# Mutating a minibinder against adenylate kinase

The target is a Verrucomicrobiota adenylate kinase, an enzyme that transfers phosphate between adenine nucleotides. The site comprises a helix near its N terminus and two helices near its C terminus, with adjoining loops.

Target sequence: MKNRIVLLGPPATGKGTQAALLSATFGIPAASTGAMLREEKARGSAAGIEAAKWTDRGMLFPDDLALRVVWQWIDGRNRFILDGFPRTKGQAETFDTGLKDRGLDLDVVYFLDLPEEVIRERMCSRLTCTRCSAVYNETFHKVTAETPCPACGSPLARRADDTHEALDSRMAQYREHTLPVVEHYRATGLLKTIDARPGRDAIFQTLYRDISGTELPANSQEVRAALEALA

Starting binder sequence: SKREKRREALRKLRELWREAEEGKADPRSKKEMRKLIEALFRLYGVDPEDQRATIDYFEESNPGDWAQVLFIVAQLLRRNR

Here is the predicted structure of the unmutated complex.
């Protein structure tokens, strides 16, 4: 059973969705850096309050402050899923040392791998409901910007940051910052590469198997037995 | 009793799921299943923050895919027994 997990990957891999599903399934706390910041600010921690000053001005906060927010969030936890942290090789090296100093180690770093052309196709095909925030793929869900949201009937829209120009910038930052973190964890032997071309369900099945050491129940009989045992 | 309400809600959920697997589901079956899942989360005291991804997964699923999402539901309920 893996208990201390990092998720890395480019846009369009559904990394945040996987973190949330794993958290729901295994009871392991999961957060992105942004979510950690919001939680630590609400808790009133020193790192959370300081970091909020940067984000209130729309600024990226320094790497050392990001680490302090993460340490405050991890305090008292020996199980966690980190979504999109570490962000740089320097953060990764410092984080690994700090874990050892705390008597902890990461169990695994998952890299959700997706070719750039597939990333672009998924991001450019994405439509989001303006009311309920449901996300659709034009090709897969067979919708257009003129289609009412299948869930609530409200208009669908393309996000401003899903343009080709915005994607070029996001991909450059991914190559510059995320890929060196991936190579760091590959060199330490912690990295597992996950093919992100399959949909959400297949990725979750793969992660579930590697984390738990058992297959996700795929047949109705196993799931019915799990539900009956609750009664 | 609370135990009896839990058992009844689980029975209804299994019955509705079985009908869906047999191809007898209609558009209202999904709304009913969602209501049963939400009722079970209330009966077991599942924190709303812990359930959001699972509810979203269910809303994006078709009846043929319900085995996986219902397994996740079972895990949430078990931790809150």
């Amino acid at each position: 059973m893996k208990n201390r997990i990092v998720l890395l990957g480019p846009p369009a891999t559904g990394k945040g969705t996987q973190a949330a599903l794993l958290s729901a399934t295994f009871g392991i706390p999961a957060a992105s850096t942004g979510a950690m910041l919001r939680e630590e600010k609400a808790r009133g921690s020193a790192a959370g309050i300081e970091a909020a000053k940067w984000t209130d001005r729309g600024m990226l906060f320094p790497d050392d402050l990001a680490l302090r927010v993460v340490w405050q969030w991890i305090d008292g936890r020996n199980r966690f899923i980190l979504d999109g942290f570490p962000r740089t090789k320097g953060q990764a090296e410092t984080f690994d040392t700090g874990l050892k100093d705390r008597g902890l180690d990461l169990d695994v770093v998952y890299f959700l791998d997706l070719p750039e052309e597939v990333i672009r196709e998924r991001m450019c095909s994405r439509l989001t409901c303006t009311r309920c925030s449901a996300v659709y793929n034009e090709t897969f869900h067979k919708v257009t910007a003129e289609t009412p949201c299948p869930a609530c009937g409200s208009p669908l829209a393309r996000r401003a940051d899903d343009t080709h120009e915005a994607l070029d910038s996001r991909m450059a930052q991914y190559r510059e910052h995320t890929l060196p973190v991936v190579e760091h964890y590959r060199a330490t032997g912690l990295l597992k590469t996950i093919d992100a071309r399959p949909g959400r369900d297949a990725i979750f099945q793969t992660l579930y198997r590697d984390i738990s050491g058992t297959e996700l129940p795929a047949n109705s009989q196993e799931v019915r037995a799990a539900l009956e045992a609750l009664a | 009793s609370k135990r009896e309400k839990r058992r009844e809600a689980l029975r209804k959920l299994r019955e509705l799921w079985r009908e869906a697997e047999e191809g007898k589901a209609d558009p209202r079956s999904k709304k009913e299943m969602r209501k049963l899942i939400e009722a079970l989360f209330r009966l077991y005291g599942v924190d709303p923050e812990d359930q959001r991804a699972t509810i979203d997964y269910f809303e994006e699923s078709n009846p043929g895919d319900w085995a996986q999402v219902l397994f996740i539901v079972a895990q949430l309920l078990r931790r809150n027994r």

All structures and outcomes here are computed predictions, untested by experiment. The four-helix binder has 81 residues, so higher numbers always denote the target; lower numbers denote the binder unless marked otherwise. Each variant is made from, and compared with, the best design so far, called the working design.

## Arg14 to Gln and Leu70 to Thr

Mutating Arg14 to Gln and Leu70 to Thr makes predicted affinity much lower. Position 14 trades Glu228 for Arg224, while Thr70 brings a hydroxyl against hydrophobic Val223 and Leu227. Trp17 and Ala74 lose Leu227, suggesting poorer nonpolar packing, though either mutation could be responsible.

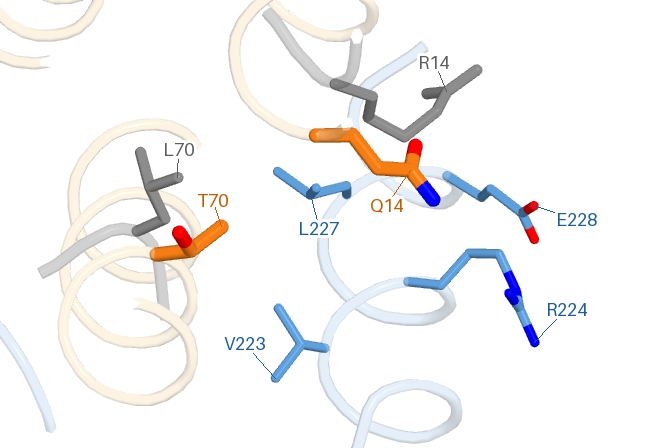
Arg14 to Gln and Leu70 to Thr near Val223, Arg224, Leu227 and Glu228, with old side chains gray, new ones orange and target residues blue. The close-ups each come from a single predicted structure, whose polar contacts are dashed; some don't hold up in repeat predictions, and the text doesn't count them.

## Leu70 to Ser and Ile72 to Ala

With Leu70 to Ser and Ile72 to Ala, predicted affinity is much lower. Originally, Leu70 grazes Val223 and Leu227, and Ile72 rests against Phe204. Both mutations remove hydrophobic bulk, a plausible cost, but the variant cannot be placed reliably enough to describe new contacts.

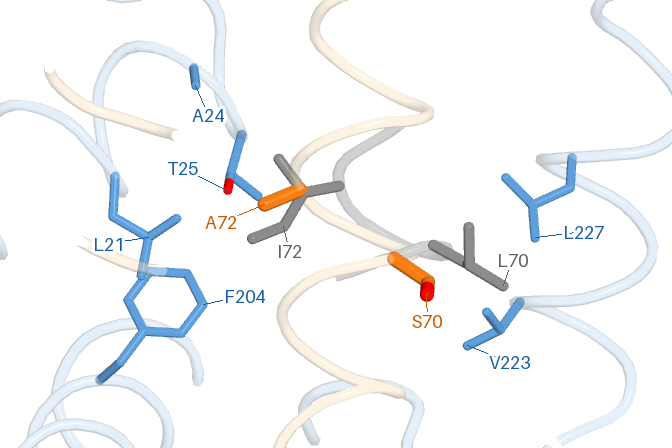
Leu70 to Ser and Ile72 to Ala, with target Leu21, Phe204, Val223 and Leu227.

## Phe71 to Leu

Phe71 to Leu alone gives much lower predicted affinity. The ring on helix 4 reaches Tyr208, Leu216, Pro217 and Val223, whereas leucine retains only Val223. The smaller side chain apparently cannot span this hydrophobic patch.

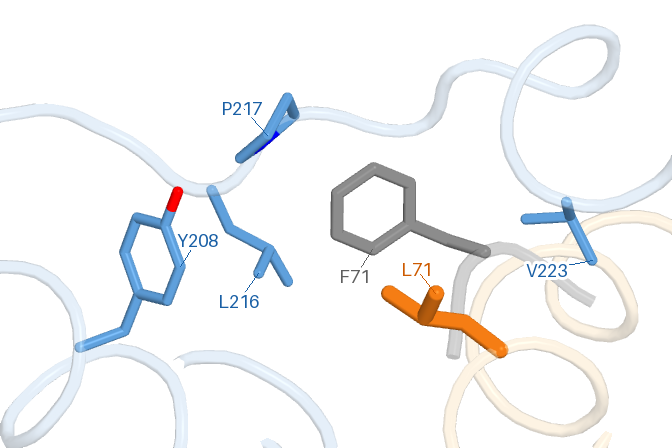
Phe71 to Leu among Tyr208, Leu216, Pro217 and Val223.

## Trp17 to Leu and Glu21 to Asp

Changing Trp17 to Leu and Glu21 to Asp yields higher predicted affinity. On helix 1, Leu17 keeps Ser220, Val223 and Arg224 but releases Leu227. Asp21 preserves the hydrogen bond to Ser220 and salt bridge with Arg224. Shorter side chains may let their neighbors settle closer, since Leu10 gains Leu227, and Arg14 and Arg18 gain Arg224. Both mutations enter the working design.

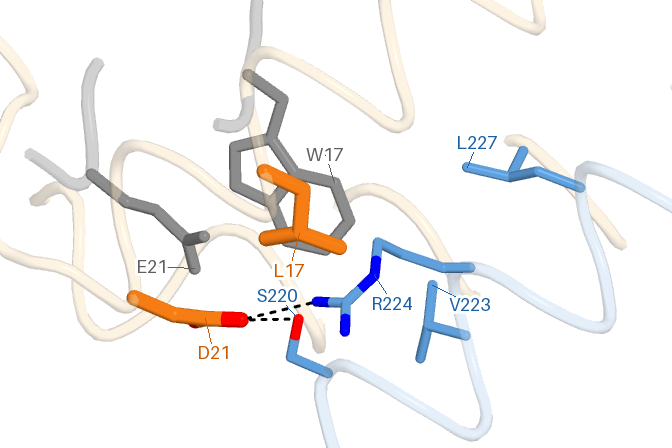
Trp17 to Leu and Glu21 to Asp facing Ser220, Val223, Arg224 and Leu227.

## Asp21 to Gln and Arg79 to Val

The variant combining Asp21 to Gln and Arg79 to Val has much lower predicted affinity. Neutral Gln21 hydrogen-bonds to Ser220 and Arg224 but forfeits the salt bridge. Valine cannot reproduce Arg79's hydrogen bonds to the backbone of target Ala24 and Thr25, and meets target Ala20 and Leu21 as the binder shifts. Either polar loss could matter.

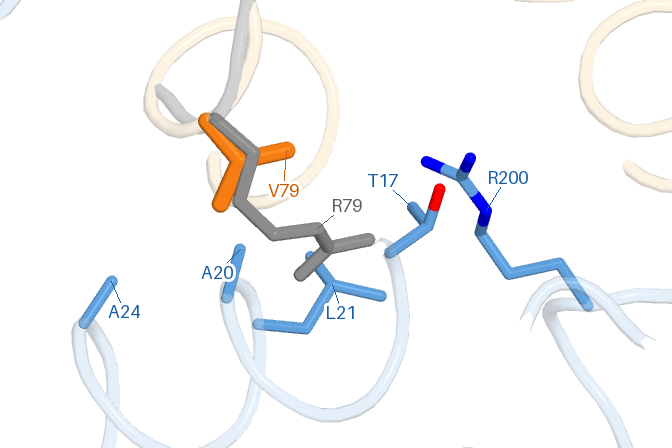
Arg79 to Val near target Ala20, Leu21 and Ala24, with the old binder overlaid on the new pose.

## Tyr57 to Lys and Phe71 to Ile

After Tyr57 to Lys and Phe71 to Ile, predicted affinity is far lower. Tyr57 lies against target Leu21, Arg200, Asp201 and Phe204, but lysine finds no lasting partner. The binder moves, and Ile71 touches Val223 instead of Tyr208, Leu216 and Pro217. This echoes Leu71, again suggesting that the ring matters.

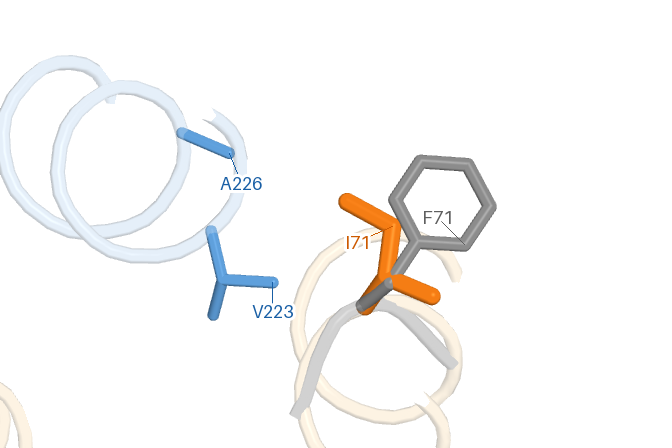
Phe71 to Ile near Val223 and Ala226, with the old binder overlaid on the new pose.

## Tyr57 to Val and Glu60 to Arg

Tyr57 to Val with Glu60 to Arg lowers predicted affinity. Val57 only brushes the target's N-terminal helix. Reversing the charge at 60 removes a salt bridge with Arg200, and Arg60 instead makes a backbone hydrogen bond with Val135. New contacts outside the site apparently fail to offset the losses within it.

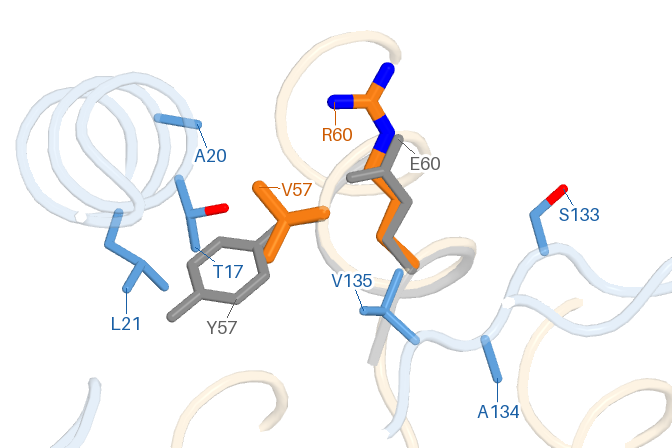
Tyr57 to Val and Glu60 to Arg near target Ala20, Leu21 and Val135, with the old binder overlaid on the new pose.

## Leu10 to Ile

Leu10 to Ile leaves predicted affinity about the same. Both isomers contact Leu227, Leu230 and Ala231, so this nonpolar patch seems to accept either shape. The working design keeps leucine.

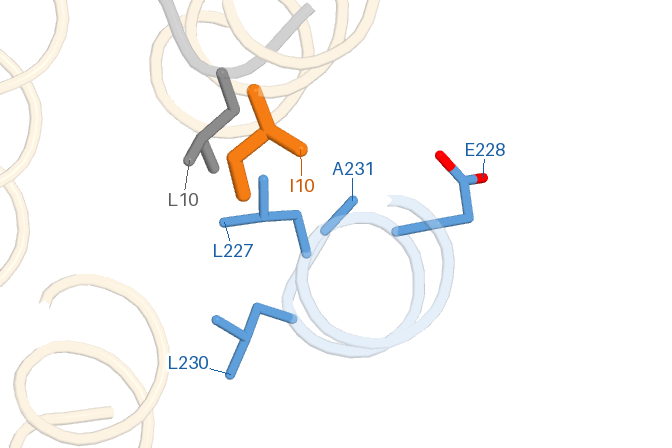
Leu10 to Ile beside Leu227, Leu230 and Ala231.

## Asp65 to Gln

Mutating Asp65 to Gln makes predicted affinity higher. Aspartate on helix 4 sits close to the similarly negative Asp201, whereas neutral glutamine touches it lightly. Relief of charge repulsion is the likely benefit, and Gln65 is carried forward.

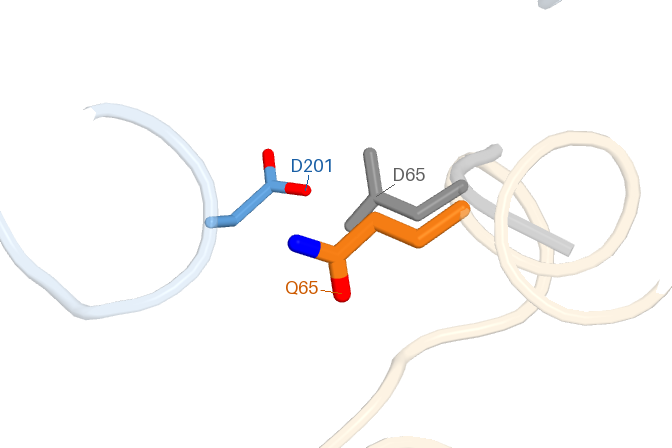
Asp65 to Gln beside Asp201.

## Arg14 to Val and Gln75 to Ala

With Arg14 to Val and Gln75 to Ala, predicted affinity is essentially unchanged. Val14 still meets Arg224, Leu227 and Glu228, and Ala75 still meets target Thr25. The long polar side chains appear dispensable, but neither mutation is kept.

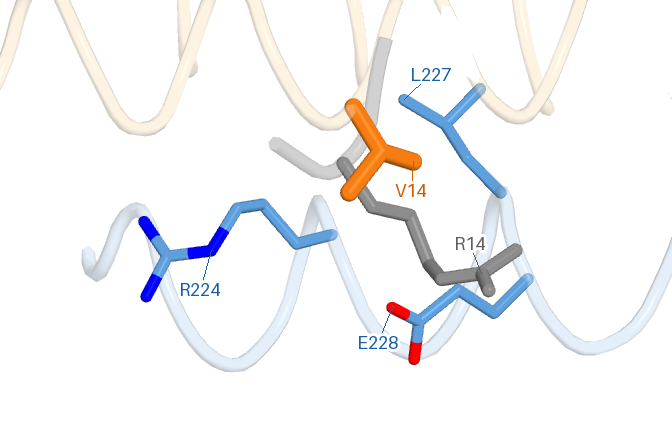
Arg14 to Val against Arg224, Leu227 and Glu228.

## Leu10 to Asp and Asp21 to Leu

Pairing Leu10 to Asp with Asp21 to Leu gives much lower predicted affinity. Asp10 loses Leu230 and Ala231 and scarcely reaches Leu227. The binder's new Leu21 touches Ser220 but can neither hydrogen-bond to it nor pair with Arg224, and the binder shifts. Both mutations look mismatched, offering charge to a nonpolar patch and hydrocarbon to a polar one.

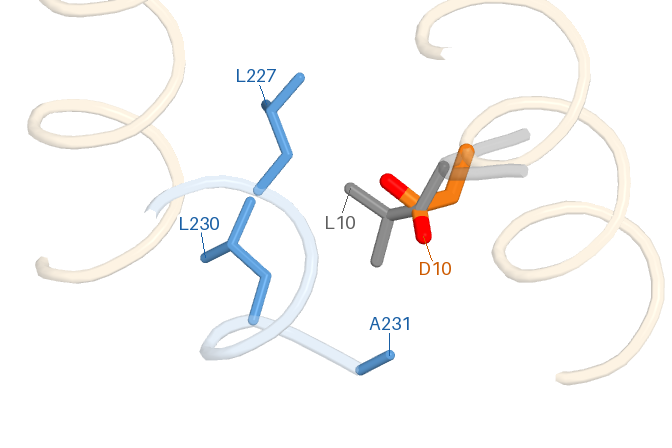
Leu10 to Asp near Leu227, Leu230 and Ala231.

## Tyr57 to Ala and Gln68 to Leu

Together, Tyr57 to Ala and Gln68 to Leu produce higher predicted affinity. Ala57 gives up Asp201 but keeps target Leu21 and makes a backbone hydrogen bond with Arg200. Leu68 exchanges a hydrogen bond to Gln205 for packing against Asp201 and Phe204, retaining Leu216. Ile72 also gains target Leu21 and Ala24, and Ser61 hydrogen-bonds to Arg200. Better hydrophobic packing may explain the gain, though neither mutation can be credited alone. Both join the working design.

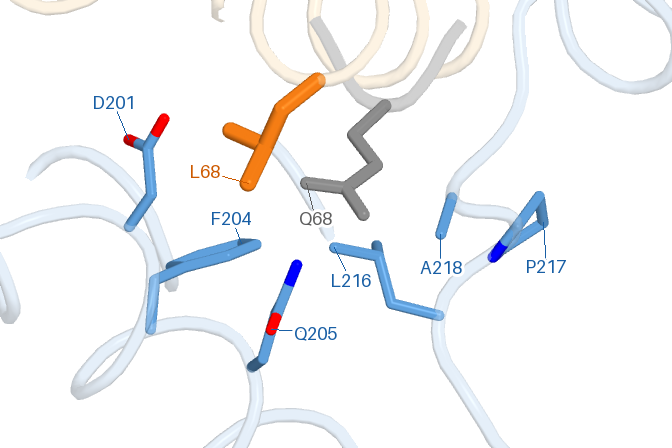
Gln68 to Leu among Asp201, Phe204, Gln205 and Leu216.

## Arg14 to Lys and Ser61 to Gln

For Arg14 to Lys plus Ser61 to Gln, predicted affinity is much lower. Lys14 keeps Arg224 and Leu227 and forms a salt bridge with Glu228, while loop residue 61 switches its hydrogen bond from Arg200 to Asp201. Arg7, Leu10 and Arg18 each lose packing along the target's last helix, which may outweigh the added charge pairing.

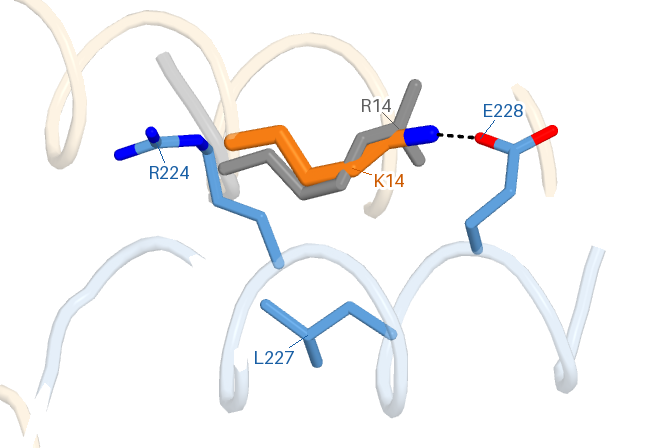
Arg14 to Lys against Arg224, Leu227 and Glu228.

## Arg14 to Ala

Arg14 to Ala makes little difference to predicted affinity. Alanine loses Glu228 but still touches Arg224 and Leu227. This tolerance suggests, without proving, that Thr70 and Gln61 drove the earlier losses in variants mutated at 14. Arg14 stays.

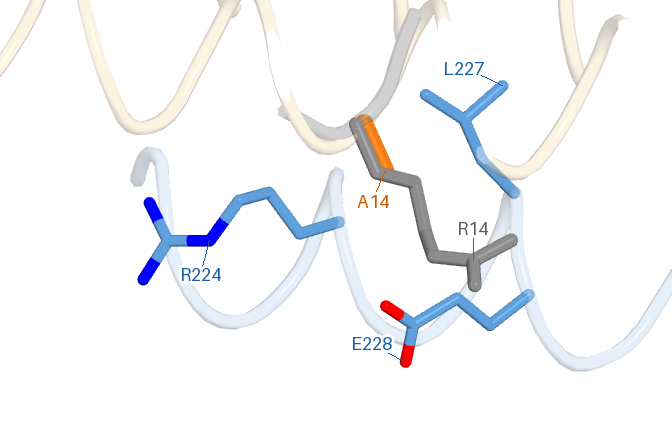
Arg14 to Ala against Arg224, Leu227 and Glu228.

## Leu13 to Ile and Val69 to Glu

Leu13 to Ile with Val69 to Glu leaves predicted affinity far lower. Ile13 has only a fraction of leucine's contact with Leu227. Where Val69 grazes Arg200, glutamate forms a salt bridge with it but also approaches Asp201, and Ser61 loses its bond to Arg200. Repulsion and looser packing may both contribute.

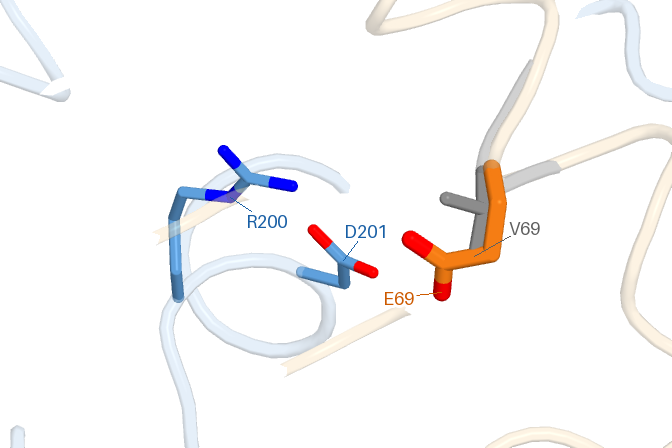
Val69 to Glu near Arg200 and Asp201, with the old binder overlaid on the new pose.

## The final design

The best design carries Trp17 to Leu, Glu21 to Asp, Tyr57 to Ala, Asp65 to Gln and Gln68 to Leu. Its predicted affinity is much higher than the starting binder's, and its interface is modelled with confidence.

Final sequence: SKREKRREALRKLRELLREADEGKADPRSKKEMRKLIEALFRLYGVDPEDQRATIDAFEESNPGQWALVLFIVAQLLRRNR

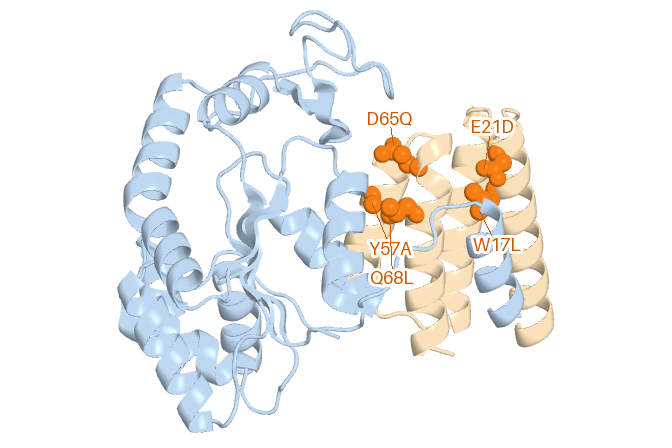
The final complex, with the target pale blue, the binder pale orange and mutated side chains as orange spheres.

The predictions favor a hydrophobic face on helix 4: Phe71 against Tyr208, Leu216 and Pro217, with Leu68 and Ile72 against Phe204. On helix 1 they favor leucine or isoleucine at 10, and Leu17 together with Asp21, which hydrogen-bonds to Ser220. Alanine suits 57 when paired with Leu68, while 14 and 75 tolerate small side chains. Paired mutations also support keeping Ser61 and Arg79 for their hydrogen bonds, and leucine at 70.

The predictions disfavor replacing the ring at 71 with an aliphatic side chain and, less certainly, putting charge at 10 or removing it at 21. Near Asp201 they favor neutral residues such as Gln65 over acidic ones, even where an acid could pair with Arg200.